# Binding a strand edge and its greasy flanks on a hydrolase fold

An open strand edge needs backbone hydrogen bonds, the leucines beside it need cover from water, and the surrounding arginines need polar company. A binder faces all three demands at this site on the alpha/beta hydrolase fold-3 domain-containing protein of Oleomonas cavernae.

Target sequence: MTVIQAAIRPSPLDDDAREGIRVMRHPIERPDGSALDLRAYLPACWGTARPALCRLAAGGAADDRLARRLAALLGCVVVSVDYARGPDGPLPQALDDCYAGLAWLHSQTALLKVDPHRVAVAAPAREGGLALALLRLARRRRVFPIVCALRIETLDDLQSL

Starting minibinder, 86 residues: MPRRLFRLSLPGGSLEISPPIRFDEDFSPLAAALIFYALFMSEGREYYERVLREAERLLERIEDPEVREDLEYMIENFRRALEARR

In silico complex, binder last:
Amino acid sequence: MTVIQAAIRPSPLDDDAREGIRVMRHPIERPDGSALDLRAYLPACWGTARPALCRLAAGGAADDRLARRLAALLGCVVVSVDYARGPDGPLPQALDDCYAGLAWLHSQTALLKVDPHRVAVAAPAREGGLALALLRLARRRRVFPIVCALRIETLDDLQSL
Amino acid sequence: MPRRLFRLSLPGGSLEISPPIRFDEDFSPLAAALIFYALFMSEGREYYERVLREAERLLERIEDPEVREDLEYMIENFRRALEARR
Repeated sequence: MTVIQAAIRPSPLDDDAREGIRVMRHPIERPDGSALDLRAYLPACWGTARPALCRLAAGGAADDRLARRLAALLGCVVVSVDYARGPDGPLPQALDDCYAGLAWLHSQTALLKVDPHRVAVAAPAREGGLALALLRLARRRRVFPIVCALRIETLDDLQSL
Repeated sequence: MPRRLFRLSLPGGSLEISPPIRFDEDFSPLAAALIFYALFMSEGREYYERVLREAERLLERIEDPEVREDLEYMIENFRRALEARR
């Protein structure tokens, strides 16, 4: 599964969704042969090179909705990394998955029209530790820079608590 | 203790931003949120320079060496991003 074909025509995601978010999916192979799902969410009219948000996805359809909303609200490219996760949280390979997603984003900045100096990592509130671990791994390796690592939520997600 | 959360009000919704983990509410959370805001919200150059000065001022107050290294890394990358936008 090497080419994303499904998001040819963006549609409203829900009542507050913005039309025009194009989605490109790009699975990559893990060392064990399983697939890591990467999804790039592209705002329709970004013009010049844009910042990118490498989102550490918690999985499921709710992550798709949030990624589309972030891309629309911020006018930025969002790359969701569907890292390995069990019922109690990230699996041991999750950090490697996130790093592979970061590396992929940096390898595709020309295609995605991303400014490589403005790549941030974002996670849902419960995954802040993974975002910090990725920041520190990126700092240690110094190959794929991250300008910041953050927890980021929409108010709708926070208010559901 | 107060938590450093930044609310950004945009057309169509609002976002809340905070650091990935809790260190010192006065240092790393503020710097990270300011850097994110400056780089993703397309403000003018003088605003970015103010963000950089605030982050560097906060760096001098951080006692935990690993948190200091995290912030130093983000500041260095922020400085490169600011230079590249010229």

The binder's second strand pairs with target Arg151, Glu153 and Leu155. Its first helix covers the apolar surface around target Leu74 and Cys148, and its third runs from target Arg136 toward His117. All structures and outcomes here come from a computational model, so real binding may differ. Each candidate is compared with the baseline, the best design so far, and mutations always refer to the binder.

## The helical face and the paired strand

The set p.Gly12Glu/p.Phe40His/p.Glu66Arg is predicted to fall far below the baseline. Binder Phe40 lies against target Pro51, Ala52, Cys76 and Ala120, whereas the more polar histidine rests on Leu74 in a shifted pose. Arg66 turns a salt bridge with target Arg136 into a meeting of like charges, and Glu12 loses a backbone hydrogen bond to target Arg69. Any of these could contribute.

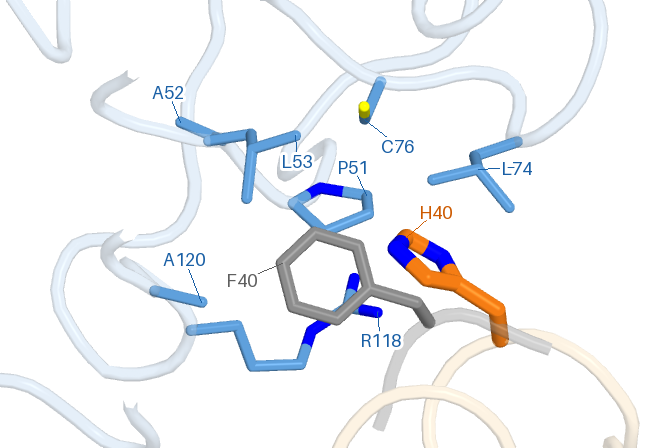
The p.Phe40His site, with the old side chain gray, the new one orange, and target residues including Pro51, Leu74 and Cys76 blue. The close-ups each come from a single predicted structure, whose polar contacts are dashed; the discussion ignores those that don't recur across predictions.

The thing to know about p.Leu5Ser/p.Ser28Tyr/p.Leu39Thr is that it strengthens the predicted interaction. Binder Thr39 keeps leucine's contacts with target Arg118 and Val147, Tyr28 grazes target Leu135 and Ala149, and position 5 has no lasting contact either way. These small differences hardly explain the gain. All three mutations enter the baseline.

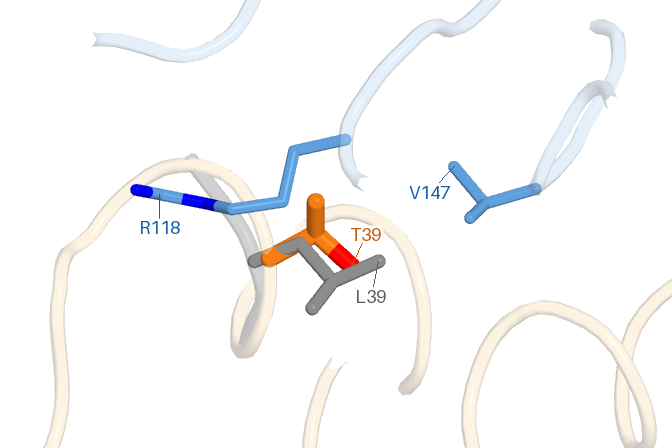
The p.Leu39Thr mutation beside target Arg118 and Val147.

Introducing p.Arg7His/p.Ser14Ala/p.Val67Ile is expected to leave binding about the same, so the baseline stands. Binder positions 7 and 14 still lean on target Leu155, and Ala14 keeps the strand hydrogen bond, which needs only backbone atoms. Ile67 just brushes target Arg136.

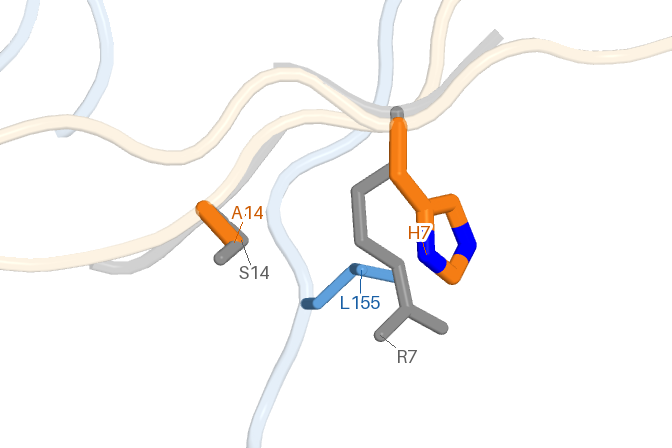
The p.Ser14Ala/p.Arg7His pair around target Leu155.

## The proline loop and neighboring helices

Per the model, p.Pro19Glu/p.Pro20Asp/p.Phe36Glu probably impairs recognition severely. Binder Pro20 sits against target Gly128, Leu132 and Ala149, and Phe36 against target Leu74, Cys148, Leu150 and Ile152. All three new acids lack stable contacts and the binder moves, plausibly because carboxylates are costly to bury on apolar surfaces.

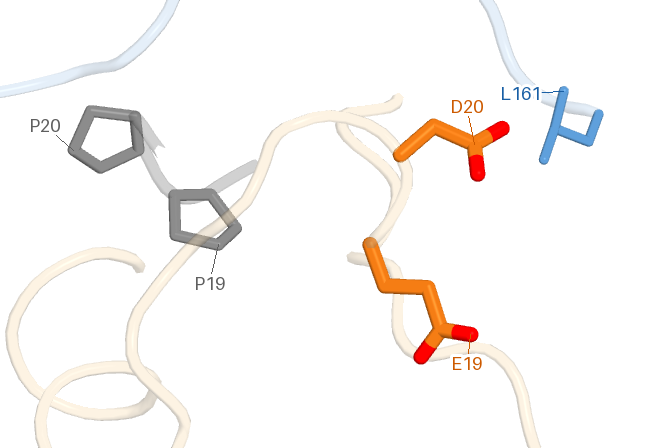
The p.Pro20Asp/p.Pro19Glu pair with target Leu161, the old binder overlaid on the new pose.

Against the baseline, p.Pro20Arg/p.Glu69Tyr/p.Ala81His fares far worse in the prediction. Binder Arg20 abandons the proline's apolar seat, Tyr69 replaces a salt bridge to target Arg139 with simple packing, and position 81 moves from target His117 to Arg118. The pose changes, and the strand loses its bond to target Leu155.

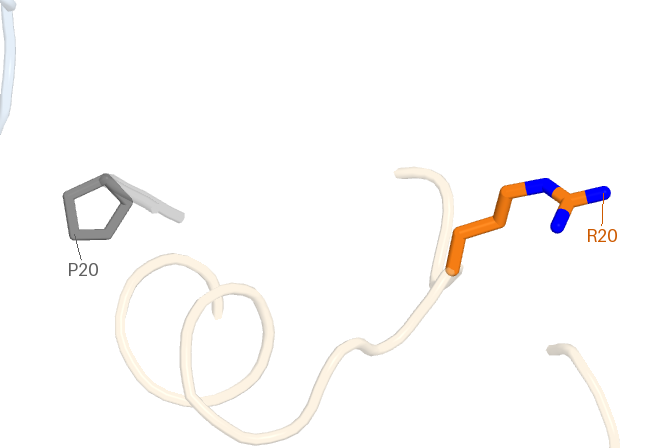
The p.Pro20Arg site, with the old binder overlaid on the new pose and no target residue near enough to draw.

What p.Phe36Ala/p.Asn77Phe does is greatly weaken the modelled interaction. No reliable pose emerges, so the new contacts are unknown. In the baseline, Asn77 on the third helix hydrogen-bonds to the backbone of target Ile146, which a phenyl ring cannot do, but that loss cannot be separated from the truncation at binder position 36.

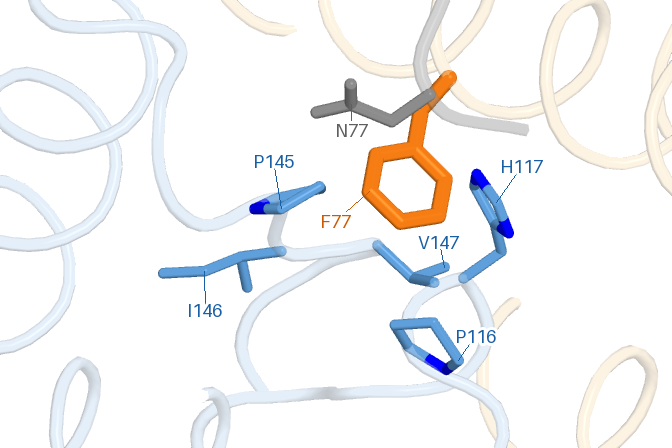
The p.Asn77Phe site with target His117, Pro145, Ile146 and Val147.

## The second strand and first helix

Introducing p.Gly13Arg/p.Leu15Glu/p.Arg80Gln leaves predicted binding roughly intact, and the baseline stays. This is surprising: binder Leu15 covers target Leu70, Leu73, Leu74 and Thr154, while neither Glu15 nor Arg13 holds a contact in the shifted pose. Position 80 still skims target His117. Binder Ile35 picks up target Cys148, but the contacts do not really explain the tolerance.

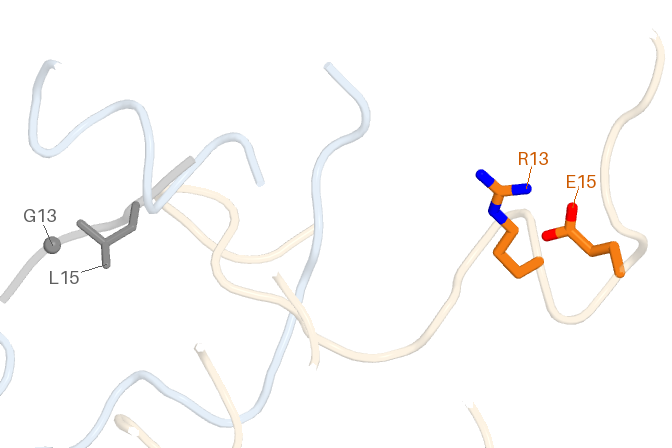
The p.Leu15Glu/p.Gly13Arg pair, with the old binder overlaid on the new pose and no target residue within drawing range.

According to the model, p.Glu16Gln/p.Ser18Asp/p.Thr39Asp probably damages recognition badly. Both strand positions keep their backbone pairing, although Asp18 loses serine's extra hydrogen bond to target Arg151. Asp39 gains a salt bridge to target Arg118 but gives up the backbone bond to it and the packing on Arg118 and Val147. An attractive charge pair apparently does not cover the combined losses.

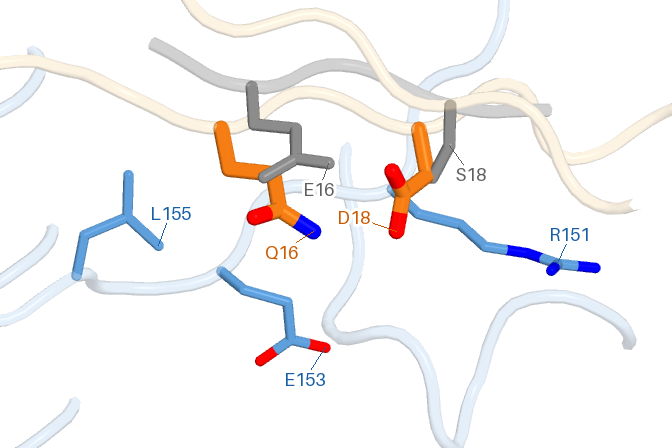
The p.Glu16Gln/p.Ser18Asp pair along target Arg151, Glu153 and Leu155.

The set p.Leu15Glu/p.Phe36Gly/p.Thr39His is computed to underperform the baseline. The binder shifts, and none of the three positions keeps a steady hold on the target. Since Glu15 is tolerated in another candidate, the trouble may lie in disturbing the strand and first helix together.

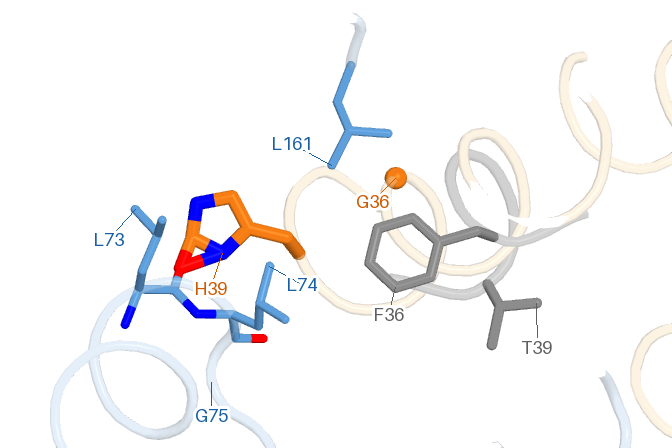
The p.Thr39His/p.Phe36Gly pair with target Leu73, Leu74, Gly75 and Leu161, the old binder overlaid on the new pose.

## The third helix

The point about p.Tyr28Phe/p.Tyr48Arg/p.Tyr73Asp is that it leaves the predicted interaction about where it is, and the baseline holds. Binder Tyr73 lies across target Leu135, Ala138 and Arg139 and hydrogen-bonds to the Ile146 backbone. Aspartate keeps only the contact with Arg139, whose positive charge may offer some compensation. Binder positions 28 and 48 lose only glancing contacts.

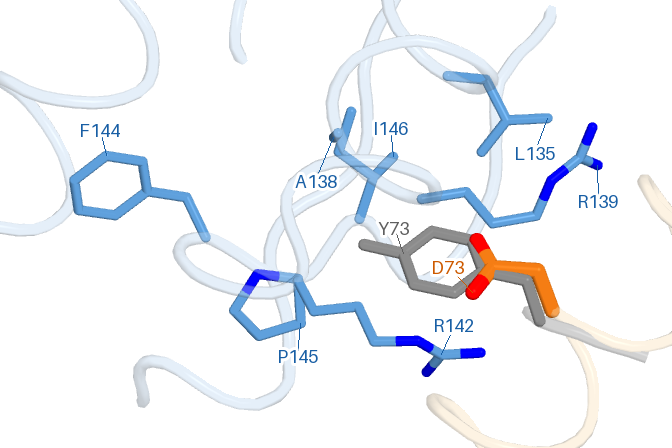
The p.Tyr73Asp site with target Leu135, Ala138, Arg139 and Ile146.

In the model, p.Tyr73Leu/p.Phe78Val probably impairs recognition sharply, leaving no trustworthy pose. Leucine cannot make tyrosine's hydrogen bond, but the previous candidate manages without it. Binder Phe78 only grazes target Val147, so it might matter by supporting the binder's own fold, though neither mutation is tested alone.

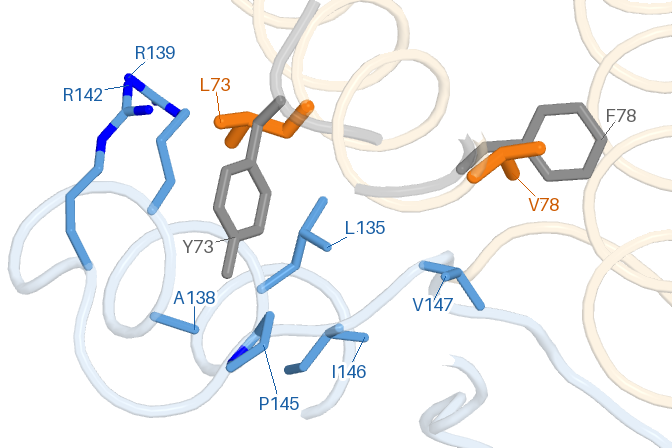
The p.Tyr73Leu/p.Phe78Val candidate laid onto the baseline pose, with target Leu135, Arg139, Ile146 and Val147.

Introducing p.Pro20Arg/p.Tyr73Asp is expected to lower binding greatly. Asp73 again touches only target Arg139, while Arg20 leaves the patch around target Leu132 for Ser160 as the binder repositions. Asp73 is tolerated in other company, so suspicion falls on the loss of Pro20.

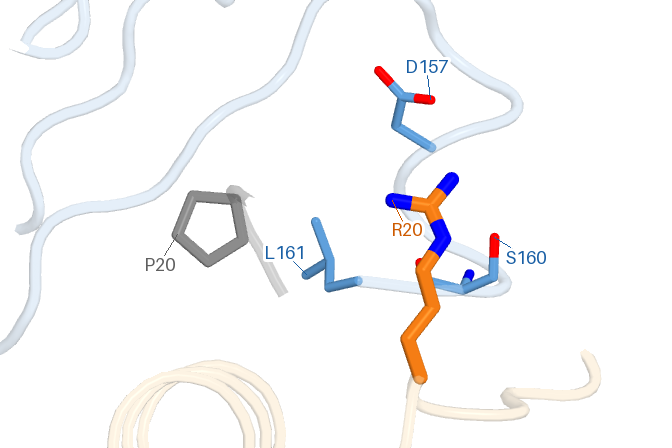
The p.Pro20Arg site with target Asp157, Ser160 and Leu161, the old binder overlaid on the new pose.

## Along the target strand and its approach loop

Set against the baseline, p.Ser18Gly/p.Pro19Arg roughly matches it in the prediction and is not carried forward. Binder Gly18 retains backbone pairing with target Arg151, while the additional hydrogen bonds from positions 18 and 19 disappear. Those extra bonds seem dispensable here.

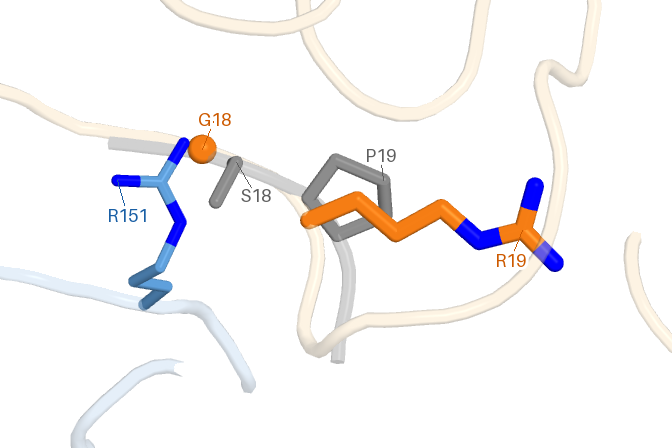
The p.Ser18Gly/p.Pro19Arg pair beside target Arg151.

The effect of p.Arg7Ser/p.Asn77Leu is a much weaker computed interaction. Binder Leu77 still fits against target Pro145, Ile146 and Val147 but lacks asparagine's hydrogen bond, and Ser7 lets go of target Leu155. The pose shifts, with binder Glu16 now pairing with target Ala7. Packing alone may be insufficient at position 77.

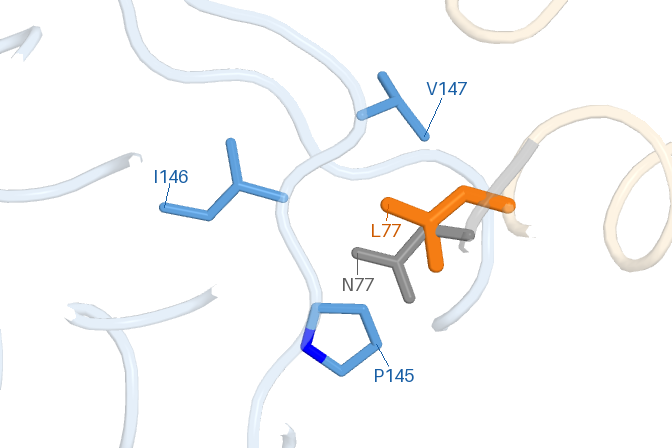
The p.Asn77Leu mutation against target Pro145, Ile146 and Val147.

Introducing p.Glu16Ser/p.Pro19Ser/p.Ile35Pro leaves expected binding essentially unchanged, and the baseline remains. Binder Ser16 pairs through its backbone with target Thr154 as well as Glu153, while Ser19 loses the bond to target Arg151. Position 35 trades target Val147 for Cys148, and proline is tolerated despite its usual cost in a helix.

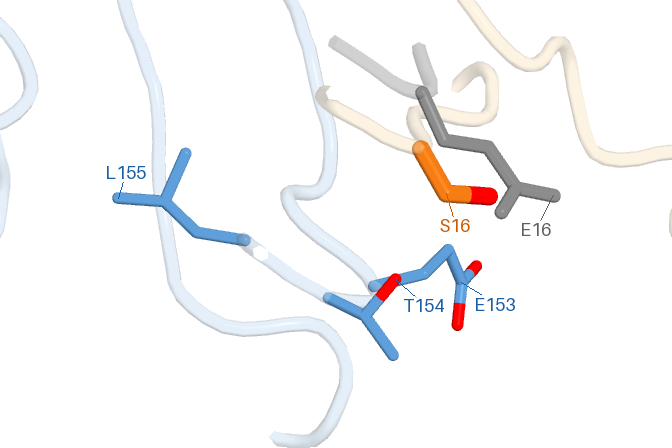
The p.Glu16Ser mutation alongside target Glu153, Thr154 and Leu155.

Per the model, p.Ala32Val/p.Phe36Gly probably enhances recognition, and both mutations join the baseline. Binder Gly36 keeps only faint contact with target Cys148 and Leu150, while Val32 extends alanine's light touch on target Leu150 to Cys148 and Ala149. Binder Pro20 trades target Leu132 for Ala131, and Ile21 gains target Gly128 and Gly129. Removing the ring while enlarging a neighbor one turn away may let the loop settle differently. Earlier candidates with small residues at position 36 fare worse, so context seems to matter.

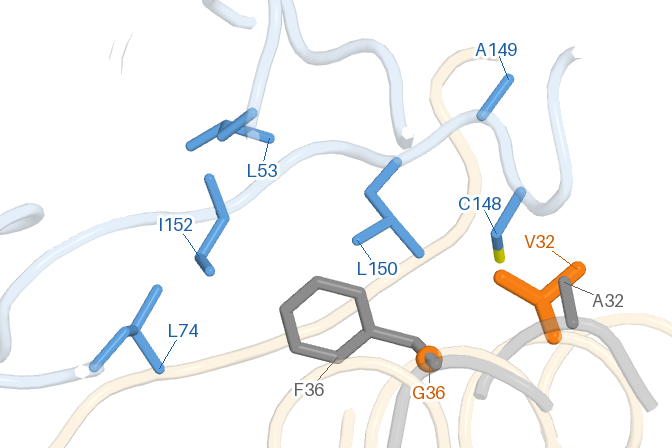
The p.Phe36Gly/p.Ala32Val pair with target Leu74, Cys148, Ala149, Leu150 and Ile152.

## The whole interface

The best design carries p.Leu5Ser/p.Ser28Tyr/p.Ala32Val/p.Phe36Gly/p.Leu39Thr. It is predicted to be far better than the start, with a confidently modelled interface.

Final sequence: MPRRSFRLSLPGGSLEISPPIRFDEDFYPLAVALIGYATFMSEGREYYERVLREAERLLERIEDPEVREDLEYMIENFRRALEARR

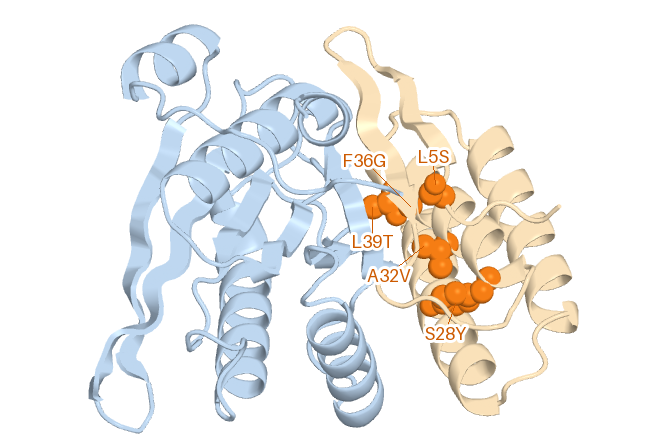
The final complex, with the target pale blue, the binder pale orange and side chains that differ from the start as orange spheres.

The predictions favor a binder whose positions 14, 16 and 18 pair through the backbone with target Leu155, Glu153 and Arg151, with room for small side chains at each. They favor apolar Pro20 and Ile21 near target Gly128, aromatic Phe40 near target Pro51 and Cys76, and uncharged Thr39 against target Arg118 and Val147. On the third helix, Asn77 supplies an amide to the target Ile146 backbone, while Glu66, Glu69 and Asp70 answer target Arg136 and Arg139.

Bulk is not always rewarded: binder Val32 with Gly36 is preferred to Ala32 with Phe36, and Leu15 and Tyr73 are replaceable in some combinations despite their broad contacts. Because the mutations come in groups, each assignment is an inference. With that caveat, the predictions argue against charge at binder positions 20 and 39, apolar replacements for Asn77, and combining a polar residue at 40 with a positive charge facing target Arg136.